Side-chain replacements in a nanobody against pig PIP-1

Target, protein PIP-1 from Sus scrofa: LECFQCQRVSASGVCESGKSFCQTQGSQQCFLRKVYEGDTVSYGHQGCSSLCVPMKFFRPNVTVDFRCCHDSPFCNKF

Starting nanobody, numbered sequentially along the chain: EVQLVESGGGLVQPGGSLRLSCAASGFTLSSYGMSWVRQAPGKGLEWIGRIDSDGYTNYNPSLESLVTISRDNSKNTLYLQMNSLRAEDTATYYCAREPEEDEDYDYEGMFDVWGQGTTVTVSS

Computed backbone of the complex, before any changes:
Amino acid sequence: LECFQCQRVSASGVCESGKSFCQTQGSQQCFLRKVYEGDTVSYGHQGCSSLCVPMKFFRPNVTVDFRCCHDSPFCNKF
Amino acid sequence: EVQLVESGGGLVQPGGSLRLSCAASGFTLSSYGMSWVRQAPGKGLEWIGRIDSDGYTNYNPSLESLVTISRDNSKNTLYLQMNSLRAEDTATYYCAREPEEDEDYDYEGMFDVWGQGTTVTVSS
Repeated sequence: LECFQCQRVSASGVCESGKSFCQTQGSQQCFLRKVYEGDTVSYGHQGCSSLCVPMKFFRPNVTVDFRCCHDSPFCNKF
Repeated sequence: EVQLVESGGGLVQPGGSLRLSCAASGFTLSSYGMSWVRQAPGKGLEWIGRIDSDGYTNYNPSLESLVTISRDNSKNTLYLQMNSLRAEDTATYYCAREPEEDEDYDYEGMFDVWGQGTTVTVSS
């Protein structure tokens, strides 16, 4: 499965660094990680991961939302 | 060599308690964010909780009342205390290390090292 790969996705959804693609191997899935400051997304990450664990957790003024998908190519769009 | 080794799994009755251990070698455990995750047979991975380098913990809300994450820096070991265990808690439990943070972003929810897991079976 082909996924977006991006080391840093800007708040506007543009890949600022490491723009590429990755192919999932074995049990890997596409991931999309969003970091929010307050209610506003601040940055994110995209890629492939073999230990892809859906999670959402909160710190003061920060929310981290990590999603995994394997249902379609490029399912980890920002 | 960076390594994580989980232990402490086994068979436990419903309502029971169990403490799992995660021995770290090749790095200082308290310098990294660490998580526990689990995978029930035939299911996807489920995040249990994390402890950051400052000692703050965050838990999956569905498990928060049942689990406690702690560490012993002198033994370089992470712990997962589980209470009131149910059959649905049957799973392989893994500890995982988050990558070192940098000035531009953090890595909560991303993992670069994990162990082979320890299996917990909850059955009467």

All structures and binding outcomes here are computed predictions, and none has been checked by experiment.

1. What does M34I/N58D/D106R do to the starting binder, the first template? Result: Predicted affinity is about the same, and the template stays. Originally, binder M34 in CDR1 has no steady target contact, and N58 in CDR2 touches target F57 and hydrogen-bonds to the F58 backbone. Binder D106 in CDR3 forms a salt bridge with target R59 and uses its backbone to hydrogen-bond to target R33 and Y43. The variant cannot be placed reliably, so the fate of these contacts is unknown.

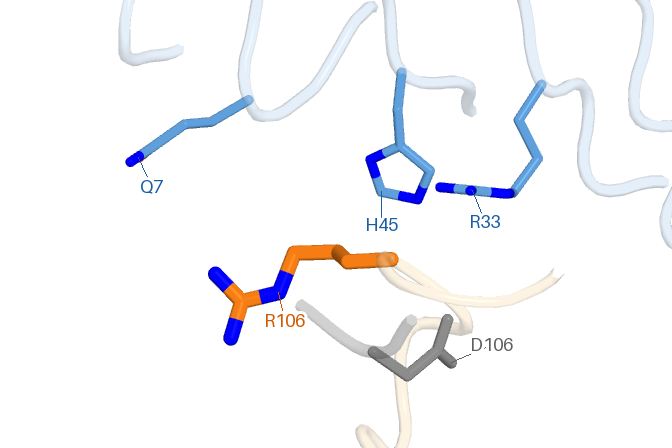
D106R near target Q7, R33 and H45, with the old binder laid onto the new pose, the old side chain gray, the new one orange and target residues blue. Only one of the repeated predictions is pictured each time, with dashes for its possible hydrogen bonds; the text follows the consensus of the predictions, so the two can differ.

2. How does G109W in CDR3 fare? Result: Predicted binding is weaker, and glycine stays. Binder G109 only grazes target M55 and F66, and the tryptophan variant has no dependable pose. The loop may lack room for a large side chain, or need a backbone shape that glycine adopts most easily.

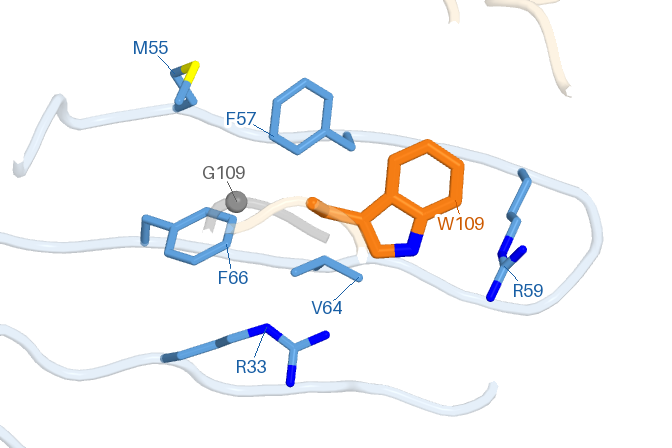
G109W among target residues including R33, M55, F57 and F66.

3. What happens with N58D alone? Result: The calculation disfavors it, so it is dropped. The replacement puts a negative charge where the binder's neutral amide meets target F57 and the backbone of F58. With the variant's placement uncertain, contacts cannot explain the decline.

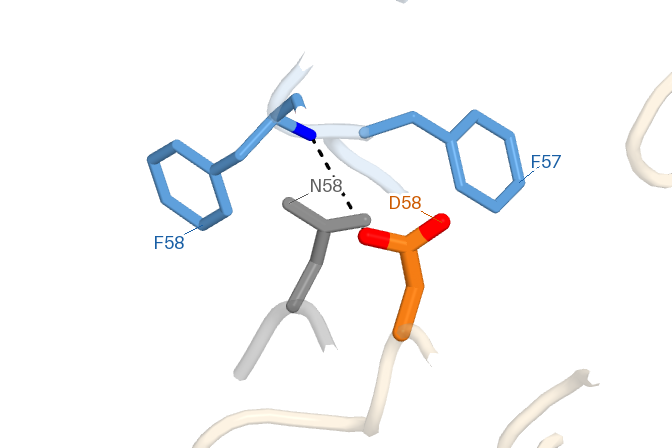
N58D beside target F57 and F58.

4. What comes of D106R/M110P, both in CDR3? Result: Predicted affinity is higher, and this becomes the template. Binder M110 lies against target R33, whereas P110, in a shifted pose, meets the hydrophobic target residues M55 and F66. Binder R106 gives up the aspartate's polar bonds and just brushes target Q7, while binder E101 gains a salt bridge to target R33. Proline plausibly suits the nonpolar patch and stiffens the loop, although this trial alone cannot divide the credit.

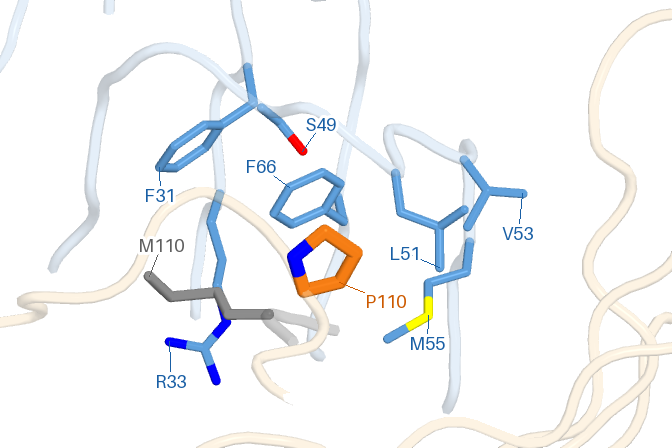
M110P with target residues including F31, R33, M55 and F66.

5. Does shortening a CDR3 acid through E103D matter? Result: Predicted binding is essentially unchanged, and the template is kept. Binder E103 skims target Q7 and R8, and D103 has no lasting contact, which suggests that this position contributes little.

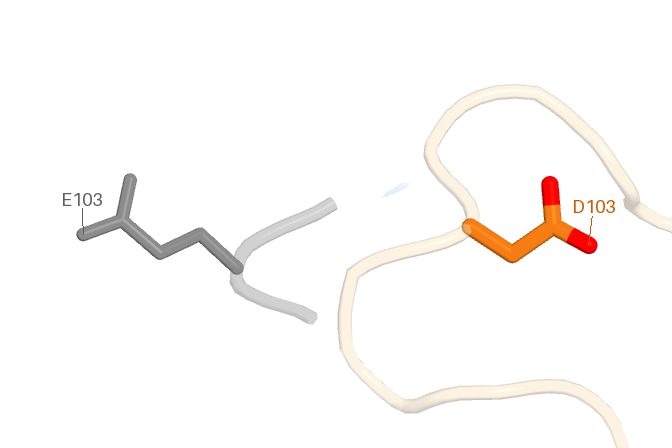
E103D, with the old binder laid onto the new pose and no target residue near enough to draw.

6. What about lengthening the neighboring acid through D104E? Result: The calculation has no clear preference, so the template stands. Binder D104 touches target Q7 and hydrogen-bonds to target S17, and E104 keeps neither contact. Elsewhere, binder W47 gains contact with target F57, and binder Y107 with target Q5. The lost contacts may be minor, or offset by these gains.

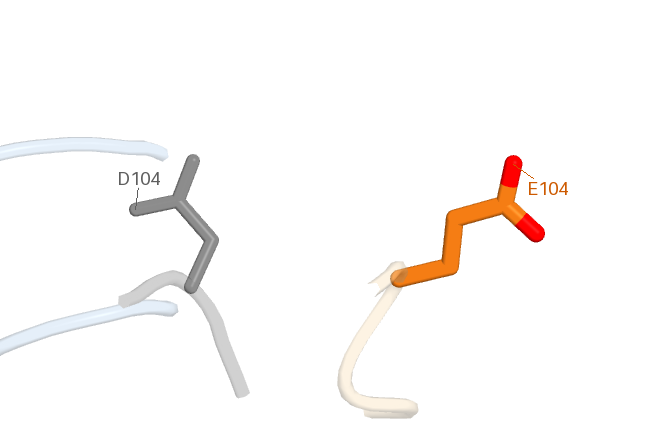
D104E, with the old binder overlaid on the new pose and no target residue in drawing range.

7. What follows from restoring methionine with P110M? Result: Predicted affinity is far lower, and proline is retained. Binder P110 rests against target M55 and F66, while the methionine variant finds no reliable pose. Because R106 remains in the binder, this reversal isolates proline as important to the template. Its compact ring, its restraint of the backbone, or both may be responsible.

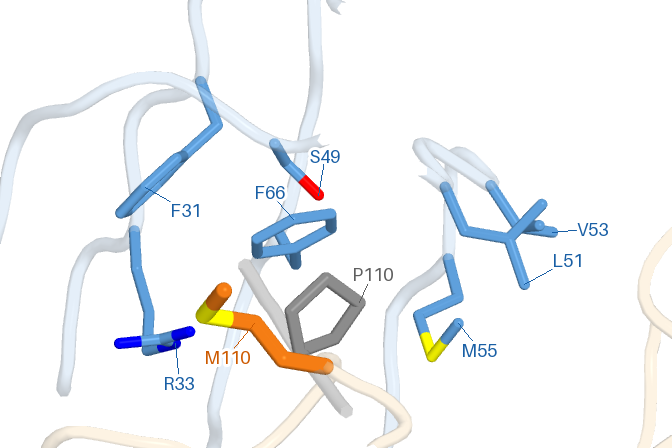
P110M amid target residues including F31, L51, M55 and F66.

8. How do the two acid replacements behave together, as E103D/D104E? Result: Predicted affinity stays about level, and the pair is not adopted. Binder D103 has no steady partner, while E104 exchanges the aspartate's contacts with target Q7 and S17 for a salt bridge to target R8. Binder W47 gains target K56 and F57, but binder L45 and F111 lose target L51. A new salt bridge need not improve the interface as a whole.

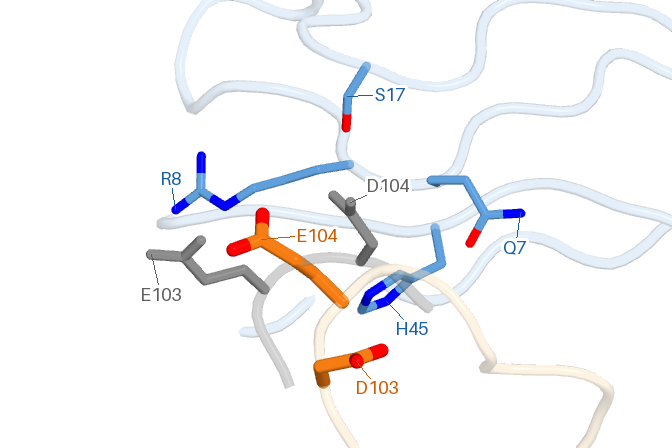
E103D and D104E with target Q7, R8, S17 and H45.

9. What is the effect of E101S/D104Y/P110L in CDR3? Result: The calculation strongly disfavors it, and the template is unchanged. The trial removes the binder E101 carboxylate that bonds to target R33 and Y43, the D104 side chain near target Q7 and S17, and the proline against target M55 and F66. No trustworthy pose emerges. Losing proline would fit trial 7, but any of the three replacements could contribute.

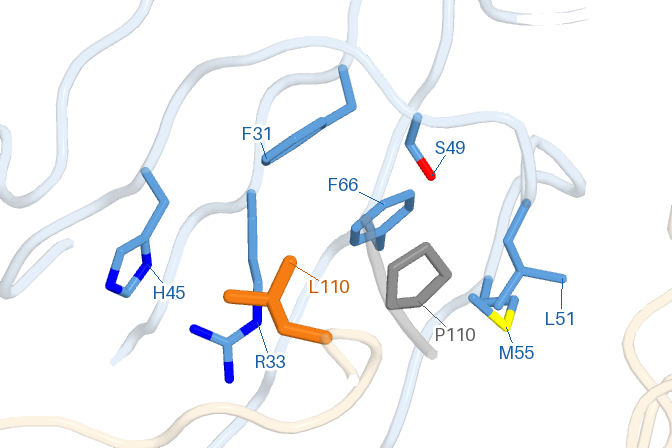
P110L surrounded by target residues including F31, L51, M55 and F66.

10. Where does N58D/E103D/D104E lead? Result: Predicted binding is slightly stronger, and all three replacements enter the template. Like the asparagine, binder D58 touches target F57 and hydrogen-bonds to the F58 backbone. Binder D103 has no steady contact, and E104 only grazes target Q7. Comparison with trial 8 points to N58D, yet that replacement is disfavored alone in trial 3, so its effect seems to depend on the rest of the binder. The contacts do not explain the small gain.

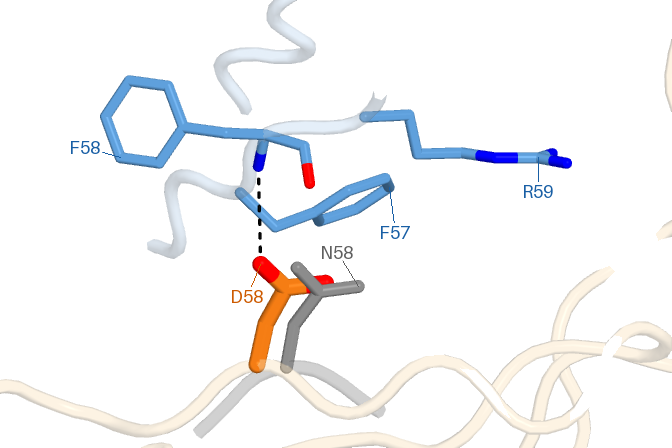
N58D next to target F57, F58 and R59.

11. How does the binder respond to A96I, at the base of CDR3? Result: Predicted affinity is much lower, so alanine stays. Binder A96 lightly touches target L51, but the larger I96 makes no steady target contact. The pose shifts, and binder L45 loses target L51 too. New salt bridges to target R33 and R59 do not make up the difference. The branched side chain may disturb how the binder fits around target L51.

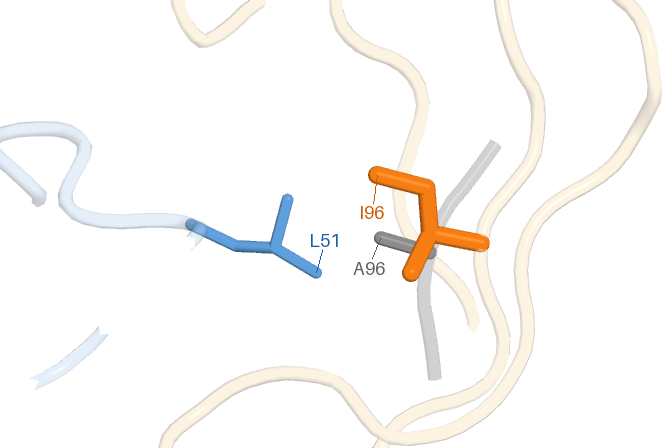
A96I near target L51.

12. What does S35Y in CDR1 change? Result: The calculation favors it, and it joins the template. Binder S35 scarcely reaches target M55, whereas Y35 lies against both M55 and F57. Binder W47 also trades target V53 for F57, and the binder E104 backbone gains a hydrogen bond to target Q7. The aromatic ring probably covers a hydrophobic surface that serine is too small to span.

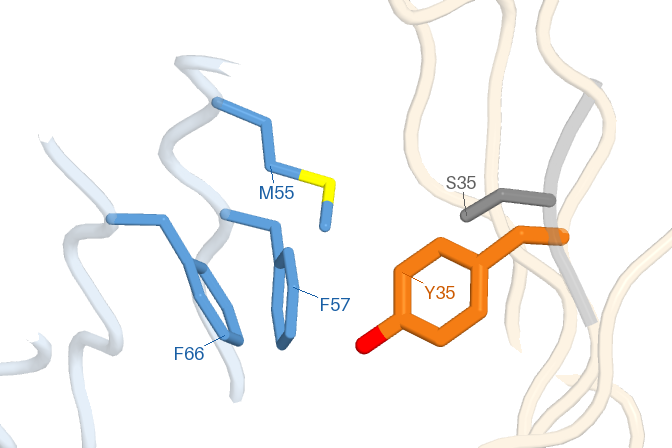
S35Y facing target M55, F57 and F66.

13. What happens when CDR3 takes G109I? Result: Predicted binding is far weaker, and the replacement is discarded. In this template, binder G109 brushes target F31 and S49. I109 gains contact with target L51, but binder L45 loses that same residue, and binder E101 loses its hydrogen bond to target Y43. As with tryptophan, added bulk or reduced backbone freedom may upset the surrounding contacts.

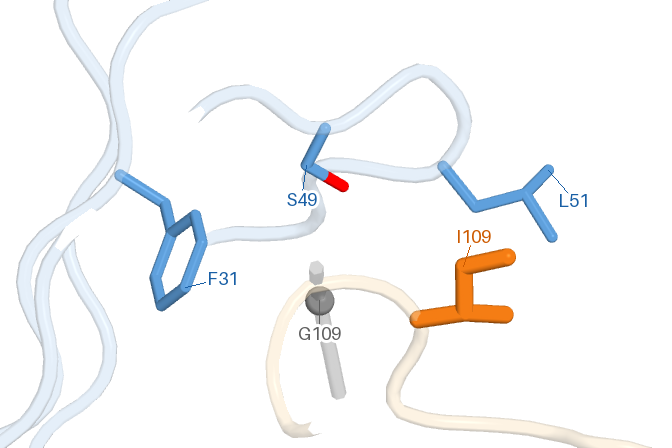
G109I with target F31, S49 and L51.

14. How does the charge reversal R50D in CDR2 turn out? Result: It is heavily disfavored by the calculation, and arginine remains. Binder R50 lies against target F57, and the aspartate variant cannot be positioned with confidence. Arginine's long chain and flat, positive tip suit an aromatic ring, and a short acid probably cannot fill that role, even with target R59 nearby.

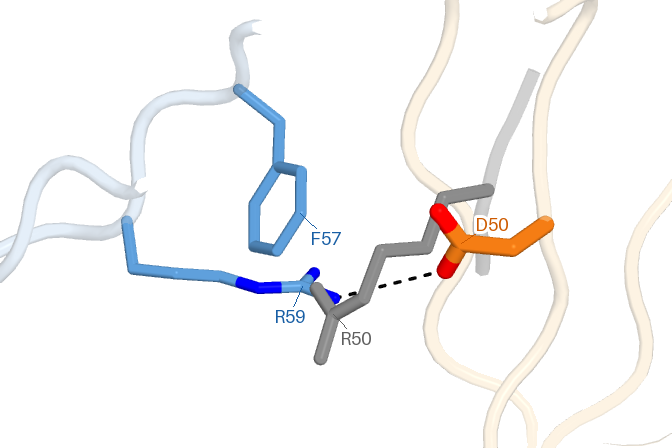
R50D alongside target F57 and R59.

15. What does E101D/D112N do in CDR3? Result: Predicted affinity is lower, and neither replacement is kept. Binder E101 forms a salt bridge with target R33 and a hydrogen bond with target Y43, while D101 holds neither. Binder position 112 has no steady target contact before or after. Aspartate keeps the charge but is one carbon shorter, so lost reach is a likely cause, though D112N is not ruled out.

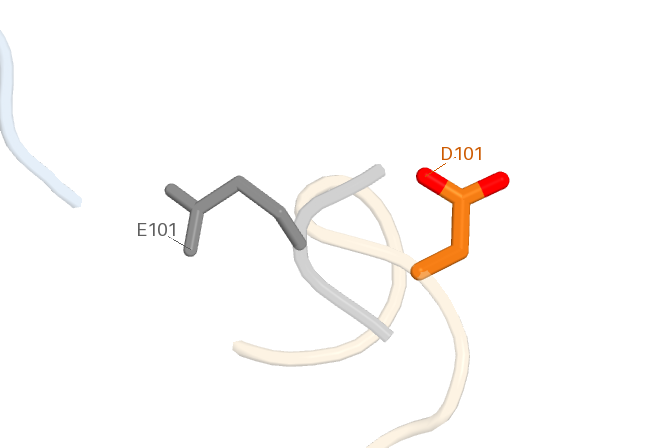
E101D, with the old binder superimposed on the new pose and no target residue close enough to show.

16. Does M34I/E100P make a difference? Result: Predicted binding is much the same, and the template carries on. Neither binder position, 34 in CDR1 or 100 in CDR3, steadily touches the target in either form. Binder D103 gains a salt bridge to target R8 while binder E104 loses its backbone bond to target Q7, with no evident net effect.

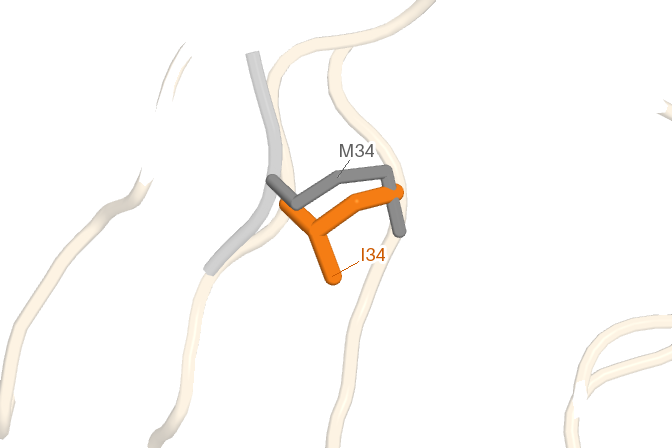
M34I, with no target residue near enough to appear.

17. How does Y35I/D54E, spanning CDR1 and CDR2, compare with the template? Result: Predicted binding is weaker, and the pair is set aside. Binder I35 keeps target M55 but loses the tyrosine's contact with F57. Binder E54 forms a salt bridge to target R59, where D54 has no steady partner. Reduced coverage of target F57 may outweigh the new charge pair, although the two replacements are not tested separately.

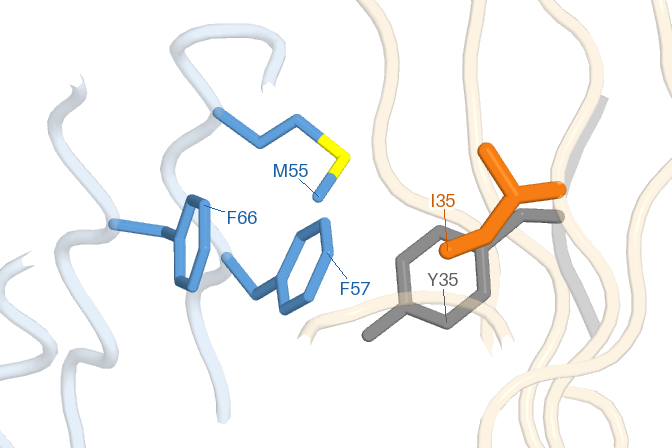
Y35I beside target M55, F57 and F66.

18. What comes of Y35L/E101Q/G109L? Result: Predicted affinity is far lower, and the template holds. The binder loses the ring that covers target M55 and F57, the charge that pairs with target R33, and the glycine beside target F31 and S49. Earlier trials make each loss a plausible cause, but the variant has no reliable pose and none can be singled out.

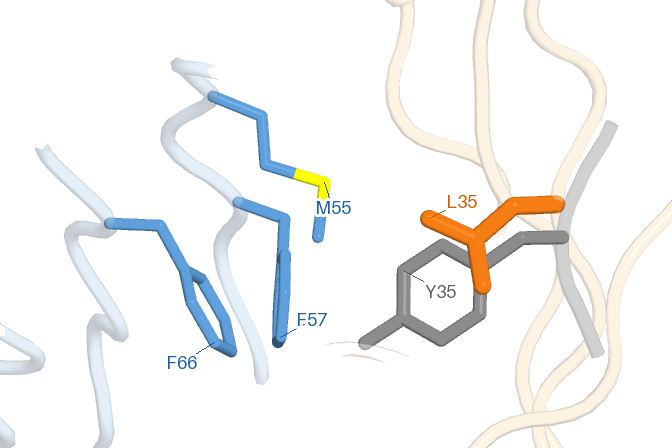
Y35L near target M55, F57 and F66.

The best design overall comes from trial 12 and carries S35Y/N58D/E103D/D104E/D106R/M110P. Its predicted affinity is far higher than that of the starting binder, and its interface is modelled with moderate confidence.

Final sequence: EVQLVESGGGLVQPGGSLRLSCAASGFTLSSYGMYWVRQAPGKGLEWIGRIDSDGYTDYNPSLESLVTISRDNSKNTLYLQMNSLRAEDTATYYCAREPEEDDEYRYEGPFDVWGQGTTVTVSS

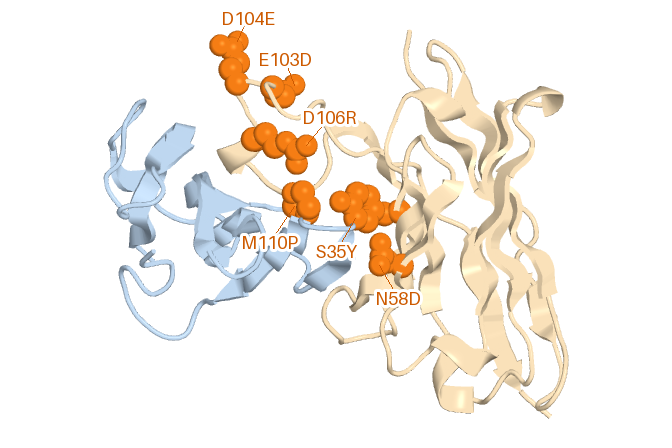
The whole final complex, with the target pale blue, the binder pale orange and the side chains that differ from the start as orange spheres.

What does this target want from a binder? The predictions favor close coverage of its hydrophobic residues F31, L51, V53, M55, F57 and F66. In the binder, proline at 110 meets target F31, L51, M55 and F66, and tyrosine at 35 spans target M55 and F57. These two replacements have the clearest individual support. Binder F111 and the framework residues V37, L45, W47 and W114 complete the nonpolar surface, with binder R50 lying against target F57. Among polar contacts, the calculation appears to favor glutamate at binder position 101, long enough to reach target R33 and Y43. Either acid serves at binder positions 103 and 104, the effect of D58 depends on context, and R106 has no demonstrated benefit of its own.

The predictions disfavor bulky side chains in place of binder G109, isoleucine at 96, aspartate at 50 and a return to methionine at 110. Designs that replace binder Y35 with an aliphatic residue, or shorten or neutralize E101, also fare worse, though always alongside other replacements. Extra salt bridges to target R8 or R59 bring no net predicted gain in the trials that add them, so the calculations favor preserving the hydrophobic fit first.